# Designing a minibinder against a Mesorhizobium ASCH domain

A tyrosine on one of the target's strands presents its aromatic ring to a helix of our 92-residue minibinder. The target is an ASCH domain-containing protein from an unclassified Mesorhizobium, possibly just one domain of it. Every structure and binding effect here is a model's computed judgment, not a measurement.

Target sequence: MSAHRIFRAPIGSLIAWSDATPQPPERHRKKLSQWQSNNSRGRLIRKQGEAVVGTISLPASFTLHEADYGSGGVVAVRVLRTFSLDSRLRFTLLERPAMGAVRVLDRPGEDAELVHLAQNRADAEEWLTRHFYPNAVLNQITADEIAADHVEGRAA

Starting binder: DETLEEALKEVGERYGFAVQATNGIILPIPRDDEEDEVRRERFIDELFSVIRERYPGFSELLDKLKNALAAPGGDSQVEFRINEAAFEAANQ

The two are predicted to dock like this:
Amino acid sequence: MSAHRIFRAPIGSLIAWSDATPQPPERHRKKLSQWQSNNSRGRLIRKQGEAVVGTISLPASFTLHEADYGSGGVVAVRVLRTFSLDSRLRFTLLERPAMGAVRVLDRPGEDAELVHLAQNRADAEEWLTRHFYPNAVLNQITADEIAADHVEGRAA
Amino acid sequence: DETLEEALKEVGERYGFAVQATNGIILPIPRDDEEDEVRRERFIDELFSVIRERYPGFSELLDKLKNALAAPGGDSQVEFRINEAAFEAANQ
């Protein structure tokens, strides 16, 4: 599917992207890294609407969380990828966030970033005791949200 | 003598790239000019050399990050968010 369709997916969805080319041999490290930049997966954490800066219109975009790197359970680096809606890659919606899961957002509003997807509210609250987000908003995925997604995908 | 942030910003100034070290944003912009590609590759090499000198215990992780960043000519922008305190804690 296109980037325009992904922009409408719920925050917390798991998304793959691909340029539909074959993986190079692992011994070709530079080529493999270049290929992996266009063939991977991540979780949808943020959407940026169209913006006007002075007289310039910037296109809408979305950001996927690809990976965390660290040692001893401590995250030292988060890797994010941002795609504009004019991206020519192929996107696949692998998974929507489950009913009852709780989005931990770093702030209120439509430009909030998902910093954690918890299994339930208690897990989200416990996670926040270990991670400093003073403006965090908890957003639980409800049956109404799931029903709305079903109607959009399988309207009778 | 020099903070990591100051060292990385100096590298960015040398190669014409902005560096934000507080949240570790490195925004390689796709380019279609060969000289910009060489300049970006040299910038990435030197950027990671500075980091590796400060945190030699993370060589394998830094190699993975460098390889991921060195291939940003695709259809996306790559952002690395570096937690310097986590690097310090893990390096002890």

The starting binder's third helix rests on that tyrosine, target Y69, and its second strand pairs with the target strand spanning R78 to T82. Each trial is compared with the incumbent, the best design so far. Residues are the binder's unless marked as the target's.

## Trial 1: F58R+L61A+F80Y

Problem: Is the binder with F58R+L61A+F80Y predicted to be weaker or stronger?

Solution: Weaker, by prediction. Shortening helix residue 61 trades packing on target Y69 for target G70. On the strand, Y80 keeps target V79 and adds V77, while loop residue 58 makes no steady contact either way. Lost leucine packing may matter, but no replacement is isolated.

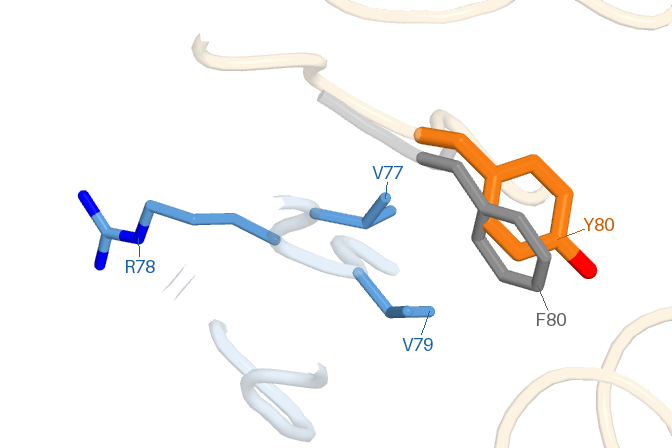
F80Y near target V77, R78 and V79, with the old side chain gray, the new one orange and target residues blue. Here and below, any dashes link polar atoms that lie close in one sampled model; some don't hold up in repeat predictions, and the text doesn't count them.

## Trial 2: L65A+A68K+G73V

Problem: Is modelled binding preserved with L65A+A68K+G73V?

Solution: Preserved and improved, in the model. Helix residue 68 only grazed target S33 as alanine; as lysine it packs on target E66, Y69 and V79 and forms a salt bridge with E66, although target R81's positive charge is close. A65 retains leucine's contacts with target Y69 and V77, and loop residue 73 stays unengaged. The charge pair plausibly helps. All three replacements enter the incumbent.

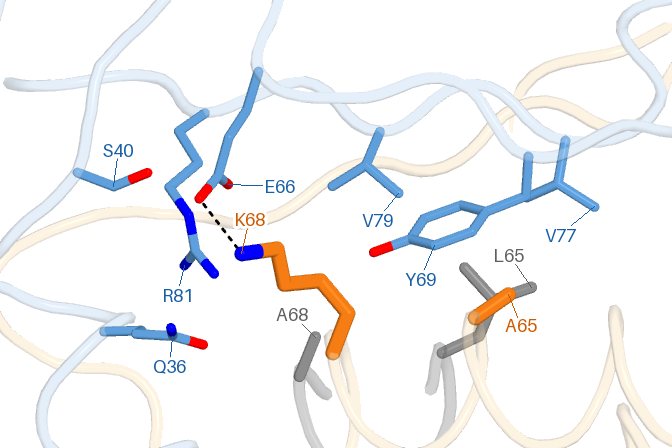
A68K and L65A near target E66, Y69, V77 and V79.

## Trial 3: L61Y+A65V+P72F

Problem: Could L61Y+A65V+P72F boost predicted affinity?

Solution: No, it likely reduces it. The larger helix residues Y61 and V65 reach only the same target partners as before. In the loop, F72 packs on target S37 and R81, replacing proline's contact with Q34 and backbone hydrogen bond to S37. The contacts leave the decline unexplained.

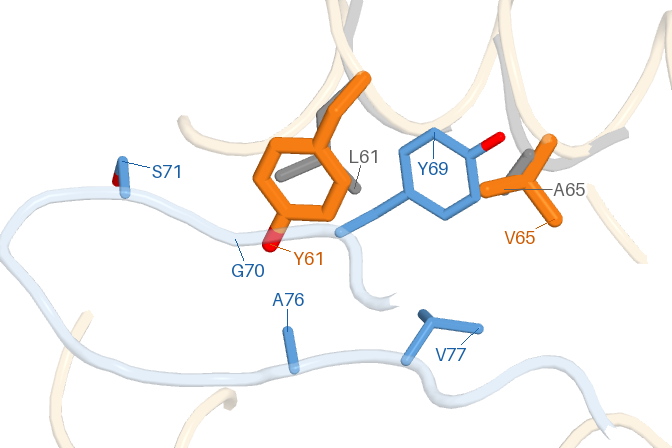
L61Y and A65V near target Y69, G70 and V77.

## Trial 4: D75F+S76Q+F87W

Problem: What would you expect from D75F+S76Q+F87W?

Solution: Expect much weaker binding. Loop residue D75 packed on target S87 and L89 and hydrogen-bonded to the R88 backbone; phenylalanine loses all of this. Q76 only brushes target F83, where serine packed, and W87 in the last helix loses target A76 and V77. These bulkier side chains may fit poorly.

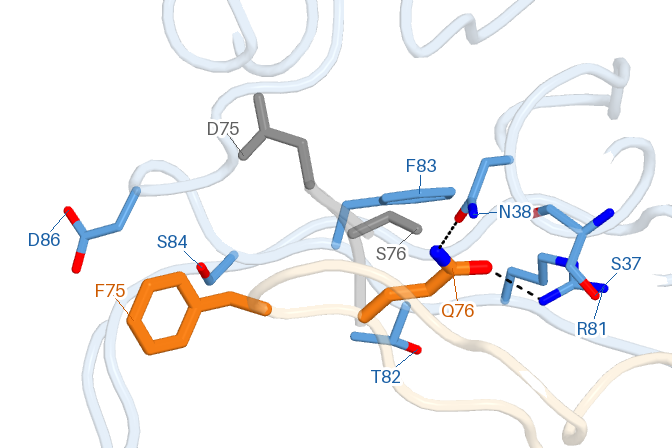
D75F and S76Q near target R81, T82 and F83, with the old binder laid onto the new pose.

## Trial 5: E2L

Problem: Does E2L make predicted binding weaker or stronger?

Solution: Neither, the model suggests. Near the binder's N-terminus, neither glutamate nor leucine steadily touches the target. The incumbent stays.

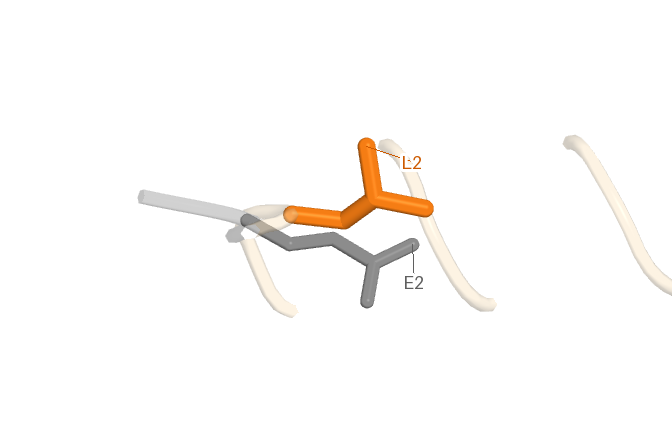
E2L, with no target residue close enough to draw.

## Trial 6: A86V

Problem: Is computed binding preserved in the A86V variant?

Solution: No, it is predicted to fall. In the last helix, valine keeps alanine's contact with target A76 and adds V74. The extra contact brings no benefit, perhaps because β-branched valine suits a helix less well.

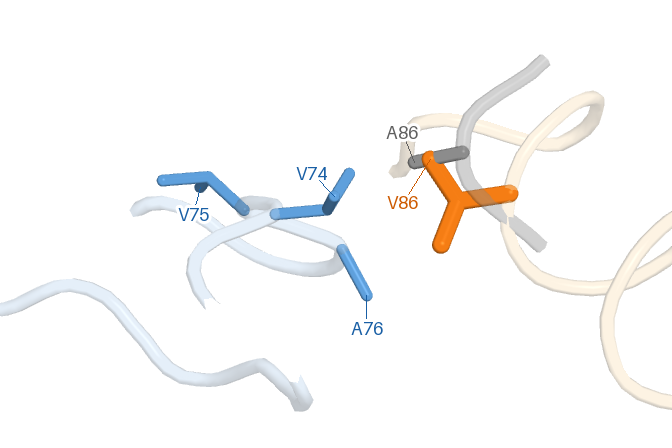
A86V near target V74, V75 and A76.

## Trial 7: D75L+S76A+N83I

Problem: Could D75L+S76A+N83I raise modelled affinity?

Solution: No, it likely cuts it sharply. L75 keeps target L89 but loses S87 and the hydrogen bond to the R88 backbone. A76 still packs on target F83, and loop residue I83 keeps its backbone pairing with target A76 while adding V75. Together with trial 4, this suggests that position 75 prefers a polar side chain.

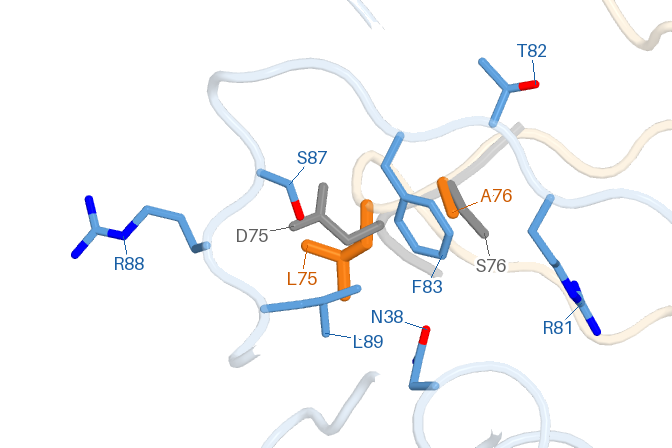
D75L and S76A near target F83, S87, R88 and L89.

## Trial 8: L61F+K68G+R81N

Problem: What would you expect if L61F+K68G+R81N were applied?

Solution: Expect far weaker binding. The model cannot place this binder reliably, so its new contacts are unknown. L61 packed on target Y69 and G70, K68 paired with target E66, and strand residue R81 paired with target E113. Removing both positive charges may be costly, and glycine can also loosen a helix.

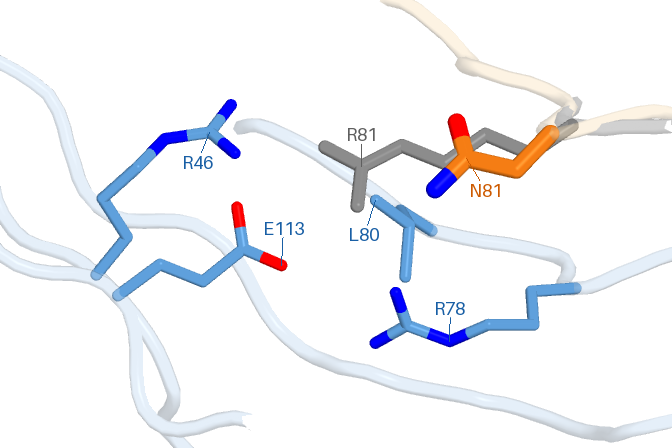
R81N near target R46, R78, L80 and E113.

## Trial 9: L61A+E79M+I82M

Problem: Weaker or stronger in the model: L61A+E79M+I82M?

Solution: Weaker, as computed. On the strand, M79 retains backbone pairing with target L80 but loses glutamate's salt bridge to target R46, a possible cause. A61 keeps leucine's partners, and residue 82 only skims target A76 either way. The last helix also loses some packing.

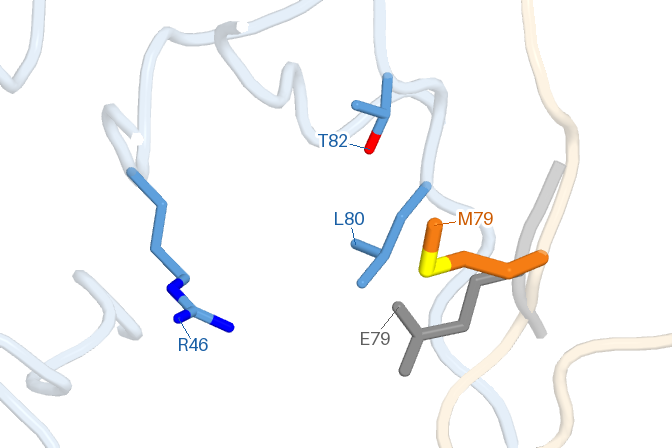
E79M near target R46, L80 and T82.

## Trial 10: P72M+D75E+F87M

Problem: Is predicted binding preserved with P72M+D75E+F87M?

Solution: Preserved and improved, by prediction. M72 packs on target R81, while V73 takes over proline's contacts with target Q34 and S37. E75 stays acidic but only grazes target S87 and R88, and M87 keeps target A76 while losing V77. The contacts do not clearly explain the gain. All three replacements are carried forward.

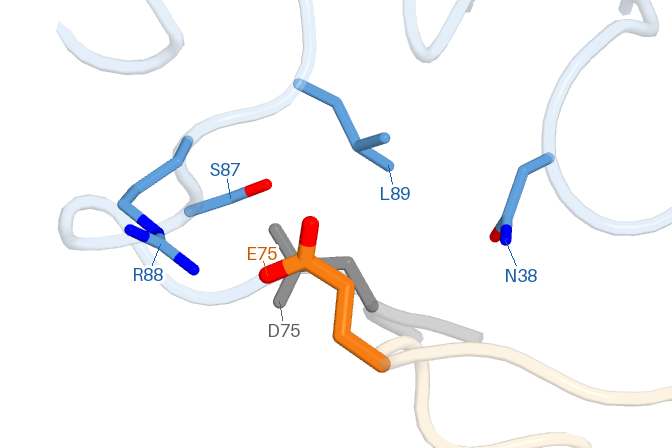
D75E near target S87, R88 and L89.

## Trial 11: A65L+V73S+N83D

Problem: Could A65L+V73S+N83D boost computed affinity?

Solution: No, it likely lowers it. Leucine at 65 gains no partners, and K64 and K68 lose target Y69, possibly through crowding. S73 exchanges valine's contacts with target Q34 and S37 for a hydrogen bond to N38. D83 loses asparagine's hydrogen bond to the target V75 backbone, whose carbonyl a charged aspartate cannot serve as a donor.

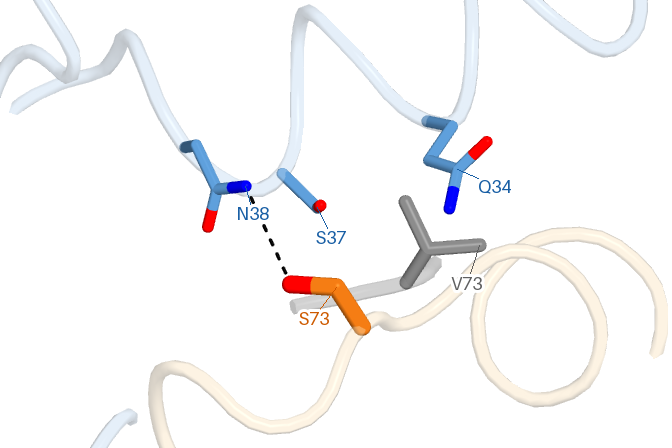
V73S near target Q34, S37 and N38.

## Trial 12: R81E

Problem: What would you expect from R81E?

Solution: Expect weaker binding. Binder R81 forms a salt bridge with target E113 despite lying near target R46 and R78. Glutamate pairs with target R78 instead but brings a like charge close to E113. Backbone pairing survives, so matching E113 appears to matter more than matching the arginines.

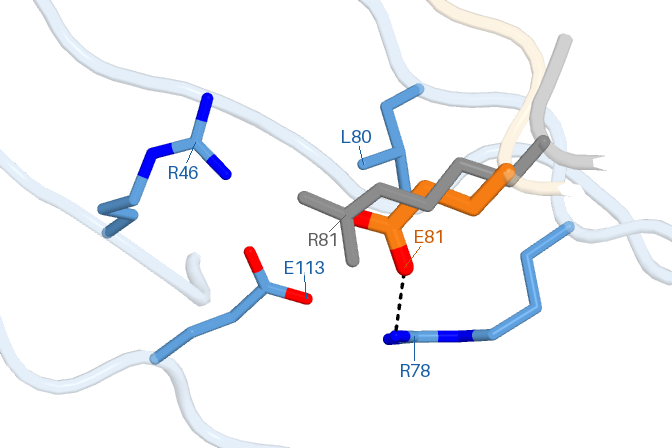
R81E near target R46, R78, L80 and E113.

## Trial 13: L61Q

Problem: Is the L61Q binder modelled as weaker or stronger?

Solution: Stronger, the model says. In the incumbent, leucine touches only target G70. Glutamine packs on target Y69 and G70 and hydrogen-bonds to the G70 backbone. Its amide probably supplies a bond not seen with leucine, alanine or tyrosine. L61Q joins the incumbent.

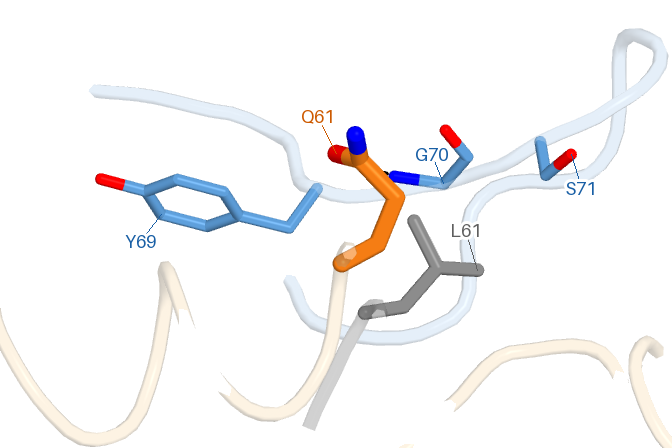
L61Q near target Y69, G70 and S71.

## Trial 14: Q77E

Problem: Is modelled binding preserved in the Q77E variant?

Solution: Yes, it is predicted to be essentially preserved. Both residues pair with target T82 through the strand backbone, which presumably makes the charge unimportant. The incumbent keeps Q77.

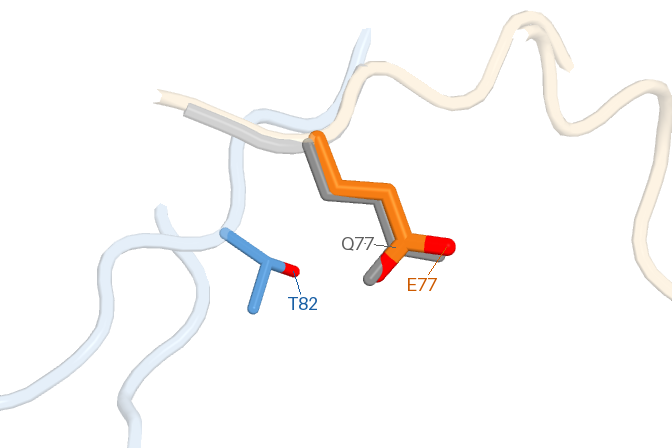
Q77E beside target T82.

## Trial 15: M72L+V78M+E79F

Problem: Could M72L+V78M+E79F increase predicted affinity?

Solution: No, it likely reduces it. L72 only brushes target R81, where methionine packed. On the strand, M78 keeps target R81 and adds V79, while F79 shifts its packing from target L80 to T82. As in trial 9, residue 79 loses its acid near target R46, which may contribute.

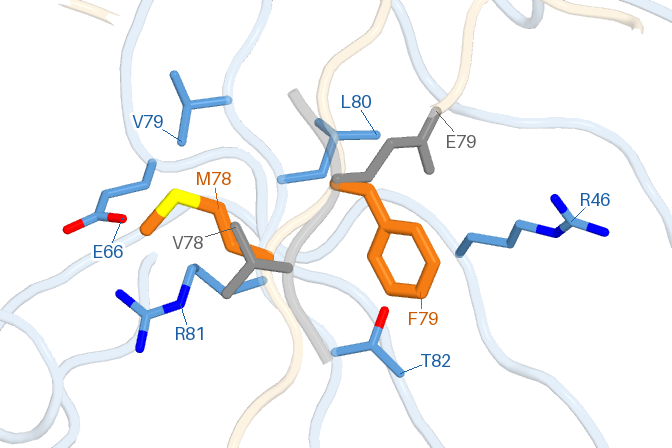
E79F and V78M near target R46, V79, L80, R81 and T82.

## Trial 16: E37R+A65N+K68N

Problem: What would you expect if E37R+A65N+K68N were applied?

Solution: Expect much weaker binding. No trustworthy pose emerges, so the new contacts cannot be read. E37, in the second helix, had no steady target contact. Asparagine at 65 puts a polar group where alanine met target Y69 and V77, and at 68 it removes the charge paired with target E66. Either could hurt.

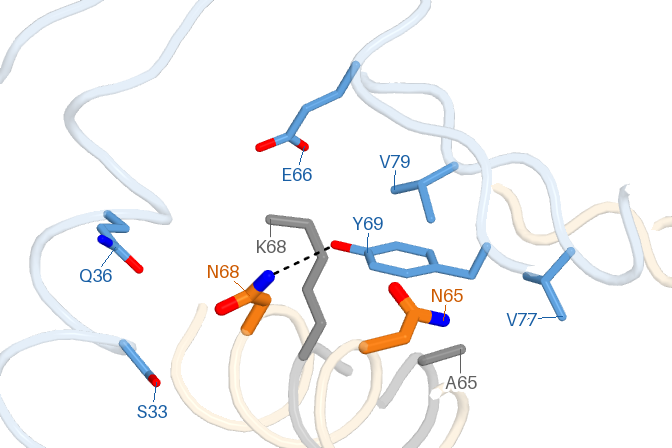
K68N and A65N near target E66, Y69, V77 and V79.

## Trial 17: G57L+S76G+F80L

Problem: Weaker or stronger, by prediction: G57L+S76G+F80L?

Solution: Stronger, as modelled. Loop residue 57 stays unengaged. G76 gives up serine's contacts with target R81 and F83, and L80 only grazes target V77 and V79, where phenylalanine packed. Elsewhere, I29 gains target R81, M72 gains target S37, and the V73 backbone bonds to target N38. The smaller residues may let the binder settle differently. All three replacements are kept.

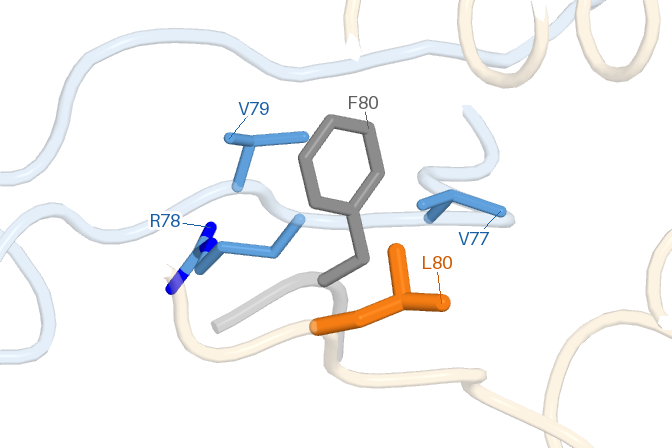
F80L near target V77, R78 and V79.

## What this target wants

The best design comes from trial 17 and carries G57L+L61Q+L65A+A68K+P72M+G73V+D75E+S76G+F80L+F87M. It is predicted to bind far better than the start, with a confidently modelled interface.

Final binder: DETLEEALKEVGERYGFAVQATNGIILPIPRDDEEDEVRRERFIDELFSVIRERYPLFSEQLDKAKNKLAAMVGEGQVELRINEAAMEAANQ

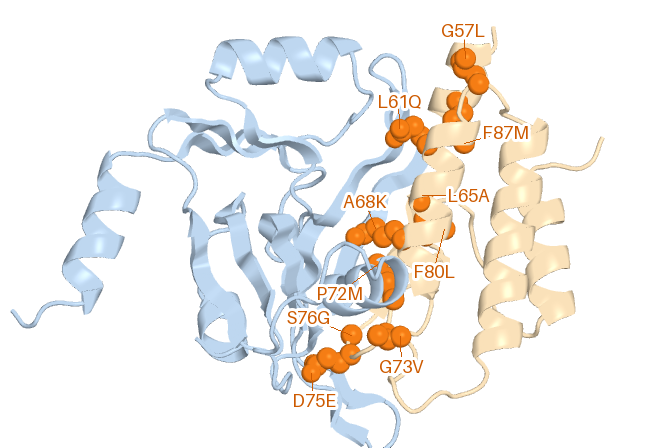
The final complex, with the target pale blue, the binder pale orange and side chains that differ from the start as orange spheres.

The predictions favor a strand whose residues 77, 79 and 81 pair with the target backbone at T82, L80 and R78, extended by N83 against target A76. On the helix they favor glutamine at 61 for the target G70 backbone and a small alanine at 65 against target Y69 and V77. They also favor matched charges: K68 with target E66, E79 with target R46, and R81 with target E113. In the loop, the preferred design has M72 and V73 by the target's S37 helix and an acid at 75 by target S87.

The predictions disfavor reversing the charge at 81 and placing valine at 86. They also argue against removing the charges at 68 and 79, enlarging 65 or making 75 hydrophobic, though those lessons rest on combined replacements and are less certain.